# Nanobody substitutions against a ribonuclease P protein

The target is the ribonuclease P protein component from Cytophagales.

Target sequence: MFNFPVSERLKSKKIIKQLFSKGKDEFVFPLKVKFILHQTPSSVPPQVLFTVPKRNFKHAVDRNAIKRLLKEAYRLNKHLLKDKAGNYKIATIGFVYIAKEKLPFERIQRKTILIFERFNEKTS

Starting nanobody, numbered sequentially along the chain: QVQLVESGGGLVQAGGSLRLSCAASGFTTPIPYMAWYRQAPGKEREWVAAIFATTGIEKYADSVKGRFTISRDNAKNTVYLQMNSLKPEDTAVYYCYVIDDRMYWGQGTQVTVSA

In silico complex, binder last:
Amino acid sequence: MFNFPVSERLKSKKIIKQLFSKGKDEFVFPLKVKFILHQTPSSVPPQVLFTVPKRNFKHAVDRNAIKRLLKEAYRLNKHLLKDKAGNYKIATIGFVYIAKEKLPFERIQRKTILIFERFNEKTS
Amino acid sequence: QVQLVESGGGLVQAGGSLRLSCAASGFTTPIPYMAWYRQAPGKEREWVAAIFATTGIEKYADSVKGRFTISRDNAKNTVYLQMNSLKPEDTAVYYCYVIDDRMYWGQGTQVTVSA
């Protein structure tokens, strides 16, 4: 029911560069989020990237644990990105975790939902 | 301290209507996000509808669009789900879900729709 297939994972280096250089910003601690809109709403779901900076978490096991929490929060709530017609206005999303400690899943999920409210405001 | 109490469930024939309520207590500020989830026997809990308090934006699952309406009464910290044109596949335990300082779930209220 809450699918998040590999096809929705952003991997293109070109698109990643565009996202971070031209993308719009949104911020709700601990999440800094970059995004690019479709020119017109599309049935194609967003391509998504999750980043945990090495400067804040030097051990890969900790960075991967945080990425799993970010992915799960997204997976459970990405249905909030559909508009009334069932289309997506957002084409590309990059999540950057900026806290210096690992926060509980509950906080990450709450802030993901608040970010999605701001997306809906900006695209409505 | 914080409590969510669902009510309004019951048995109804297909085509009928029910109105669920979720009274939230123990909060000191308006709740920014309220939602309804449901869980049918043997299935995963699924999202049904949500309302954002700040913007008033409503979101609905595809399976309930046009039949269900979410609303809220900020003064009472209460969220409602008006369910019209009910179908047997709407049979489930319905859960209130609130996000504030953390995530809160209600105890659930049973909705049974007979053919």

Nothing here has been assayed: all structures and all effects on binding are computed predictions.

## Trial 1: p.Tyr33Thr

The bottom line on p.Tyr33Thr is much poorer predicted binding. In the starting binder, Tyr33 of CDR1 rests against target Leu80 and Ile113. With threonine there, no reliable complex emerges. The short side chain probably cannot cover the hydrophobic surface that the ring reaches, and the starting design remains the running best.

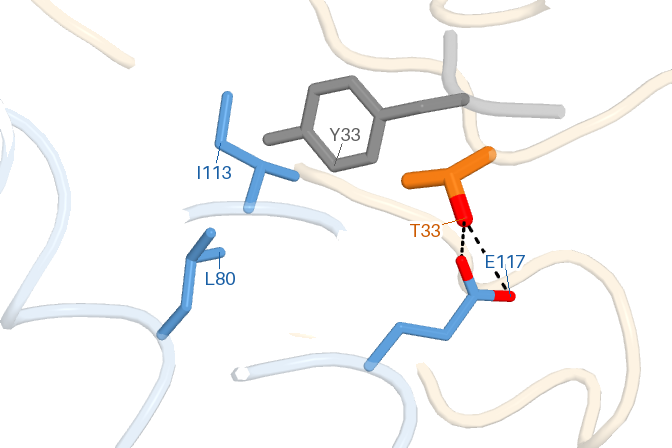
The p.Tyr33Thr site beside target Leu80, Ile113 and Glu117, with the old side chain gray, the new one orange and target residues blue. In every panel, a dashed line is a polar contact in that particular model; only those that persist from model to model count as bonds in the text.

## Trial 2: p.Tyr33Phe and p.Thr55Ser

Computed against the running best, p.Tyr33Phe with p.Thr55Ser is positive for binding. Phe33 keeps the contacts with target Leu80 and Ile113. In CDR2, Ser55 preserves threonine's hydrogen bonds to target Glu117 and its packing against Glu117 and Glu121. Binder Phe52, Ile57 and Lys59 gain contacts with target Leu80, Glu121 and Asn120, respectively.

Shedding the tyrosine hydroxyl may suit the nonpolar patch, although this trial alone cannot separate the substitutions. Both are carried forward.

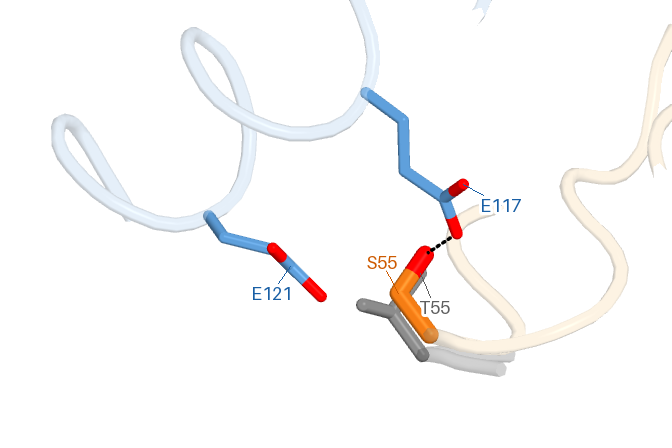
The p.Thr55Ser substitution beside target Glu117 and Glu121.

## Trial 3: p.Phe52His

With p.Phe52His, the binder is predicted to bind far more weakly than the running best. Phe52 in CDR2 lies against target Leu80, Ile113 and Glu117, whereas the histidine variant has no dependable placement. A smaller, more polar ring is probably a poor match for the two aliphatic target residues. Phe52 stays.

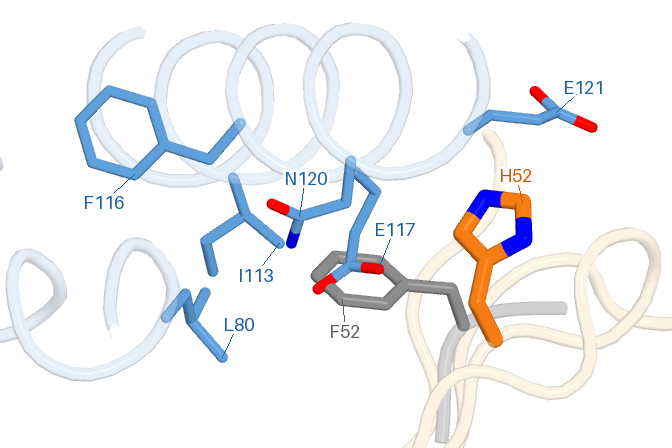
The p.Phe52His site with target residues including Leu80, Ile113 and Glu117.

## Trial 4: p.Ile99Met

The p.Ile99Met variant is expected to bind the target worse. Ile99 in CDR3 contacts target Gln109 and Ile113; methionine keeps Ile113 and trades Gln109 for Arg110. Both side chains are hydrophobic, so the difference may lie in shape, with compact, branched isoleucine fitting better than a flexible chain. Ile99 is retained.

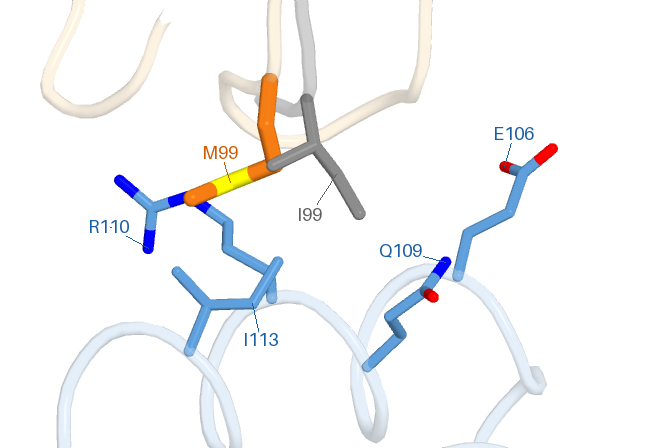
The p.Ile99Met site among target Glu106, Gln109, Arg110 and Ile113.

## Trial 5: p.Arg102Tyr

Within CDR3, p.Arg102Tyr strongly disfavors predicted binding. Arg102 only grazes target Glu106, and tyrosine finds no lasting partner. Binder Lys59 also loses its packing against target Asn120, and binder Lys65 its hydrogen bond to the backbone of target Asp83. Arginine may offer a useful positive charge near Glu106, but the local contacts do not explain so large an effect. Arg102 stays.

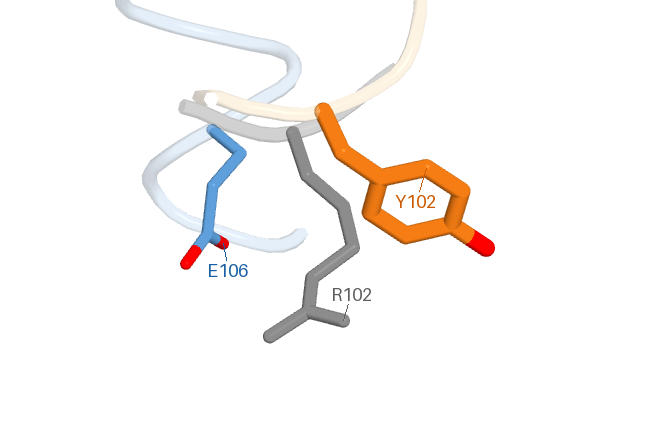
The p.Arg102Tyr substitution near target Glu106.

## Trial 6: p.Ser55Thr

For p.Ser55Thr, the prediction is that binding is essentially unaffected. Threonine makes the same hydrogen bonds to target Glu117 and the same contacts with Glu117 and Glu121, although binder Lys59 no longer packs against target Asn120. Either small hydroxyl side chain appears to serve. Because this reverses half of trial 2, it points to p.Tyr33Phe as the main source of that gain. The running best keeps Ser55.

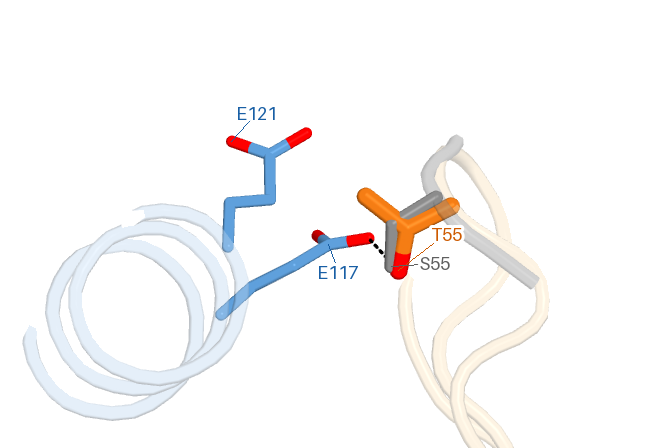
The p.Ser55Thr site next to target Glu117 and Glu121.

## Trial 7: p.Phe52Arg and p.Ile99His

Relative to the running best, p.Phe52Arg with p.Ile99His is computed to be strongly negative for binding. Both original side chains touch target Ile113, with Phe52 also reaching target Leu80 and Glu117, and Ile99 reaching target Gln109. The variant gives no trustworthy complex. Placing charged and polar groups around Ile113 is a plausible cause, but neither substitution can be blamed alone. Both are dropped.

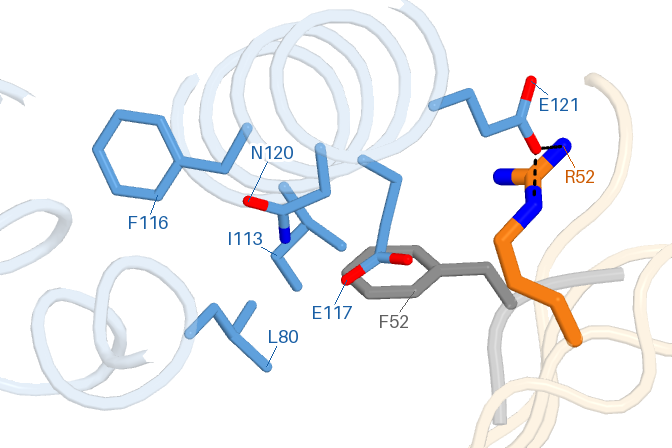
The p.Phe52Arg site with target residues including Leu80, Ile113 and Glu117.

## Trial 8: p.Phe52Trp

The binder carrying p.Phe52Trp is modelled to bind about as strongly as the running best. Tryptophan retains target Leu80 and Glu117, reaches Phe116, and replaces packing against Ile113 with a hydrogen bond to its backbone.

Binder Asp101 gains a backbone hydrogen bond to target Arg110, while binder Met103 gains one to target Glu106 and touches Gln109. Against this, binder Lys59 loses its bond to the target Leu80 backbone, and binder Ile99 leaves target Gln109. Position 52 seems to accept either large hydrophobic ring, and Phe52 remains.

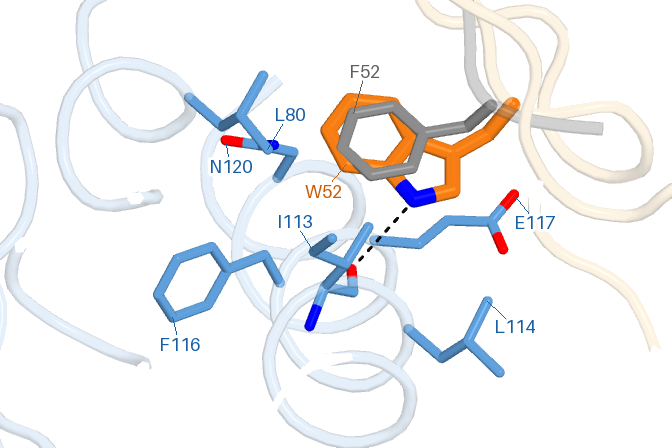
The p.Phe52Trp site with target residues including Leu80, Ile113, Phe116 and Glu117.

## Trial 9: p.Gly56Leu and p.Tyr97Phe

The variant with p.Gly56Leu and p.Tyr97Phe is predicted to bind the target worse. In CDR2, Gly56 skims target Glu117, while Leu56 makes no persistent contact. In CDR3, Phe97 packs against target Ile113, where tyrosine only brushed Gln109.

Binder Thr54 gains hydrogen bonds to target Glu117, and binder Ile99 reaches target Leu114. However, binder Ser55 loses a hydrogen bond and its packing with Glu117, and binder Phe52 leaves Ile113. Replacing glycine may distort CDR2, though the pairing leaves the cause uncertain. Neither substitution is kept.

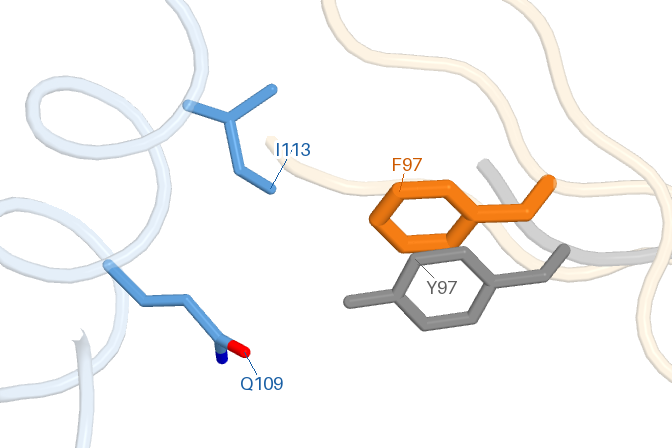
The p.Tyr97Phe substitution beside target Gln109 and Ile113.

## Trial 10: p.Ile57Val and p.Ile99Arg

Together, p.Ile57Val and p.Ile99Arg strongly disfavor binding in the model. Ile57 in CDR2 normally contacts target Asn120 and Glu121, and Ile99 contacts target Gln109 and Ile113. The variant cannot be placed with confidence. Valine has less reach, and arginine would bring positive charge toward target Arg110, so either could contribute. Both isoleucines stay.

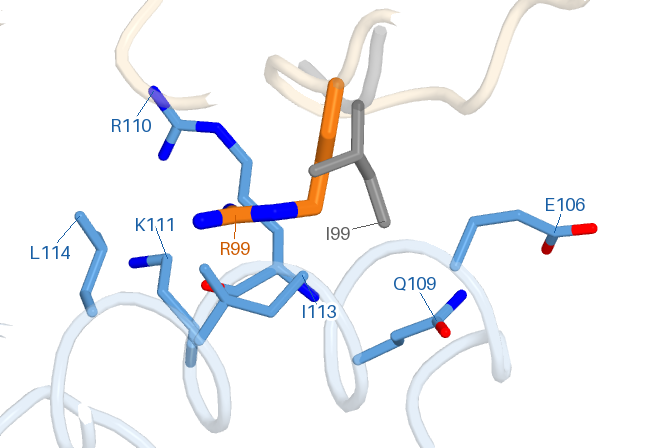
The p.Ile99Arg site, overlaid on the earlier design's pose, with target residues including Gln109, Arg110, Lys111 and Ile113.

## Trial 11: p.Met103Leu

The net result of p.Met103Leu is poorer predicted binding. Met103 in CDR3 touches target Phe105 and Glu106, but leucine touches only Glu106. The longer, unbranched methionine probably reaches the aromatic ring more easily, and it is retained.

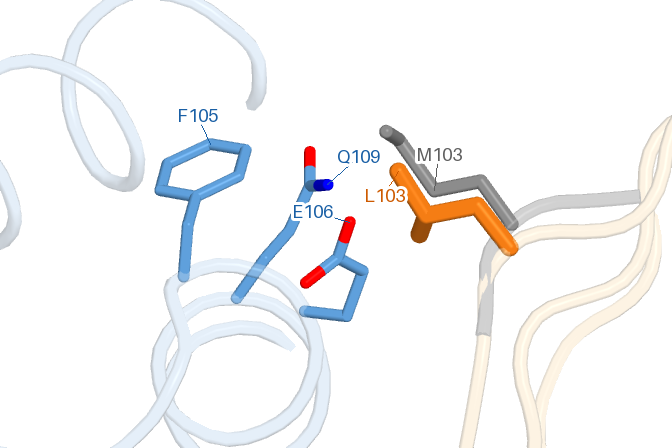
The p.Met103Leu site near target Phe105, Glu106 and Gln109.

## Trial 12: p.Ile57Arg

Compared with the running best, p.Ile57Arg is sharply negative for computed binding. Isoleucine lies against target Asn120 and Glu121, and arginine yields no credible complex despite the acidic residues nearby. The site may need snug packing more than an opposite charge on a long side chain. Ile57 stays.

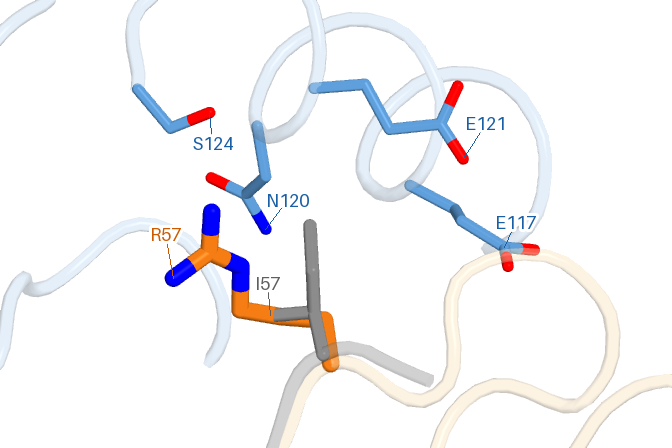
The p.Ile57Arg site with target Glu117, Asn120, Glu121 and Ser124.

## Trial 13: p.Ile99Met and p.Asp100Leu

With p.Ile99Met and p.Asp100Leu, the binder is expected to bind far more weakly than the running best. Ile99 contacts target Gln109 and Ile113, while its CDR3 neighbor Asp100 holds target Arg110 through a salt bridge and a backbone hydrogen bond. No reliable pose remains. Methionine alone was less damaging in trial 4, which suggests that removing the acidic partner of Arg110 adds to the harm. The pair is discarded.

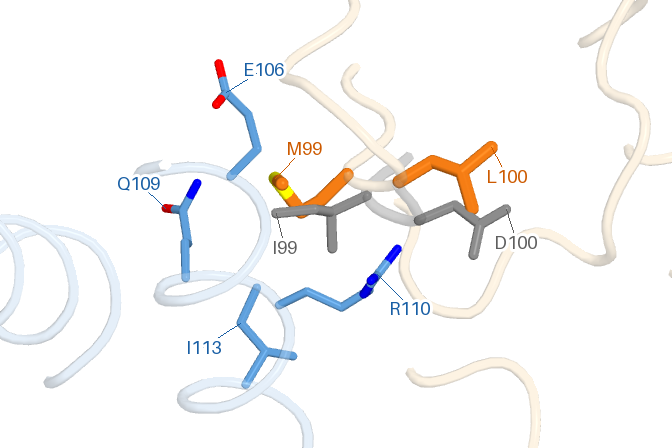
The p.Ile99Met and p.Asp100Leu sites beside target Glu106, Gln109, Arg110 and Ile113.

## Trial 14: p.Ile99Tyr

The p.Ile99Tyr variant is predicted to bind the target much worse. In place of isoleucine's packing against target Gln109 and Ile113, there is no convincing bound arrangement. The bulky ring probably crowds the target helix, consistent with the preference for a compact side chain in trial 4. Ile99 again stays.

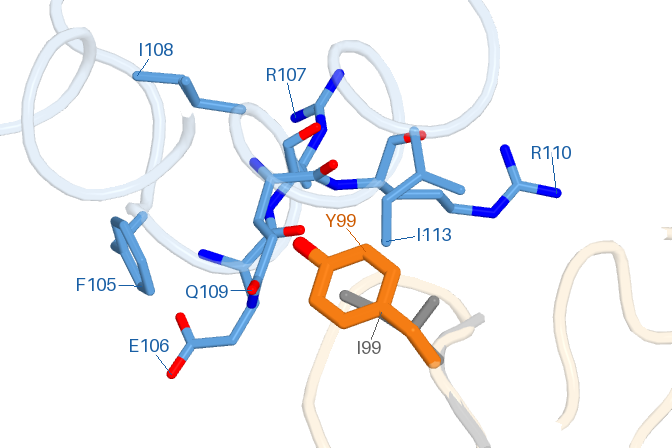
The p.Ile99Tyr site, superimposed on the earlier design's pose, with target residues including Glu106, Gln109, Arg110 and Ile113.

## Trial 15: p.Ala50Ile

Within CDR2, p.Ala50Ile favors predicted binding. Alanine scarcely reaches target Leu80, whereas isoleucine packs against it. Binder Phe33 and Phe52 both leave Leu80, and Phe33 gains target Arg110 and Leu114. Binder Ile99 loses target Ile113 and gains Glu106.

The larger side chain appears to fill a gap at Leu80, letting Phe33 settle against the helix that carries Ile113. This variant becomes the running best.

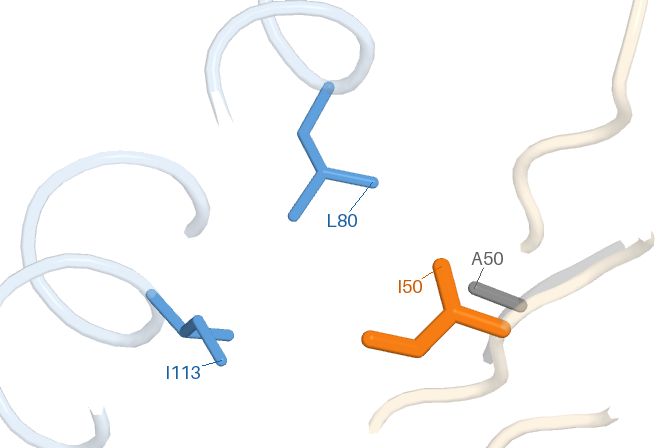
The p.Ala50Ile substitution beside target Leu80 and Ile113.

## Trial 16: p.Thr54Arg

The bottom line on p.Thr54Arg is improved predicted binding. Thr54 in CDR2 has no stable contact with the target, but arginine forms salt bridges with target Glu117 and Glu121. These presumably outweigh repulsion from nearby target Arg118. Unlike the substitution at position 57, this one adds charge without replacing a packing side chain. Arg54 is carried forward.

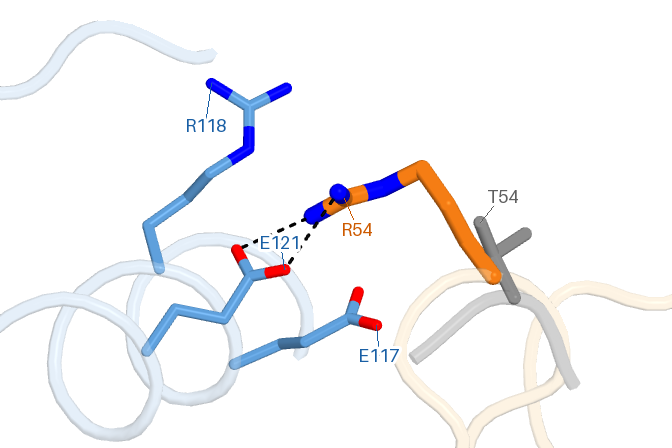
The p.Thr54Arg site with target Glu117, Arg118 and Glu121.

## Trial 17: p.Pro32Leu and p.Phe33Leu

Computed against the running best, p.Pro32Leu with p.Phe33Leu is strongly negative for binding. In CDR1, Pro32 only brushes target Arg110 and Leu114. Leu32 packs against both and against Ile113, the three residues Phe33 had covered, while Leu33 merely grazes target Leu80 and Ile113.

Binder Ile50 gains target His79, and binder Phe52 regains target Leu80. Binder Trp47 and Lys59 lose packing against target Leu80 and Asn120, respectively, and binder Arg54 moves away from target Arg118. Loss of the ring, as in trial 1, or of proline's rigidity could be responsible. Neither substitution is kept.

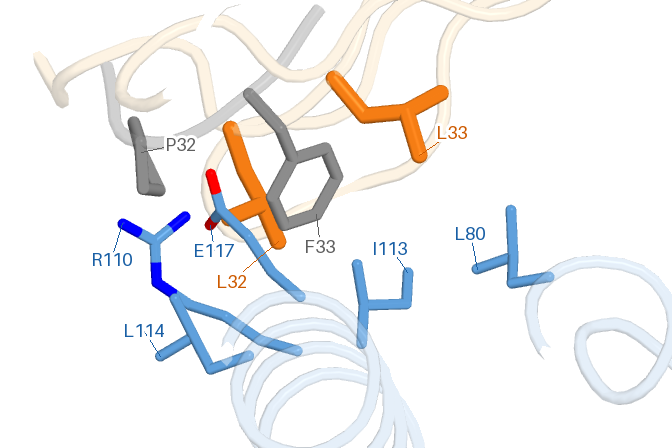
The p.Pro32Leu and p.Phe33Leu sites with target Leu80, Arg110, Ile113, Leu114 and Glu117.

## The resulting design

The best design overall comes from trial 16 and carries p.Tyr33Phe, p.Ala50Ile, p.Thr54Arg and p.Thr55Ser. It is predicted to bind far better than the starting nanobody, with a confidently modelled interface.

Final sequence: QVQLVESGGGLVQAGGSLRLSCAASGFTTPIPFMAWYRQAPGKEREWVAIIFARSGIEKYADSVKGRFTISRDNAKNTVYLQMNSLKPEDTAVYYCYVIDDRMYWGQGTQVTVSA

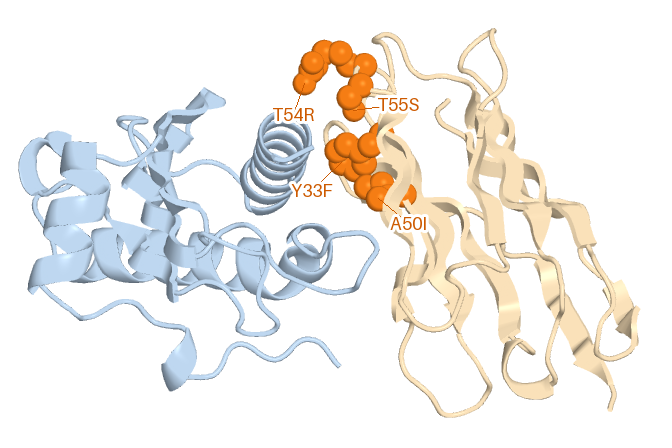
The whole final complex, with the target pale blue, the binder pale orange and the side chains that differ from the start as orange spheres.

## What this target wants from a binder

The predictions favor hydrophobic cover over target Leu80, Ile113 and Leu114. On the binder, this means phenylalanine at 33, phenylalanine or tryptophan at 52, and isoleucine at 50, alongside framework Trp47 against target His79 and Leu80. Compact isoleucines suit position 57, against target Asn120 and Glu121, and position 99, against target Glu106, Gln109 and Arg110.

Target Glu117 and Glu121 are best met by arginine at binder position 54 and serine or threonine at 55. Binder Lys59 and Lys65 hydrogen-bond to the target backbone between Leu80 and Lys84, and binder Asp62 pairs with target Lys82, although no trial varies these three. The predictions also favor keeping binder Arg102 and Met103, and more tentatively Asp100, whose bonds to target Arg110 are not among the final contacts.

The substitutions to avoid in the binder are those that remove the ring at 33, put a small polar ring at 52, place arginine at 57, or make 99 longer or bulkier. The clearest predicted gains from single substitutions come at 50 and 54, where a short side chain with little contact gives way to one that reaches a chemically matching partner.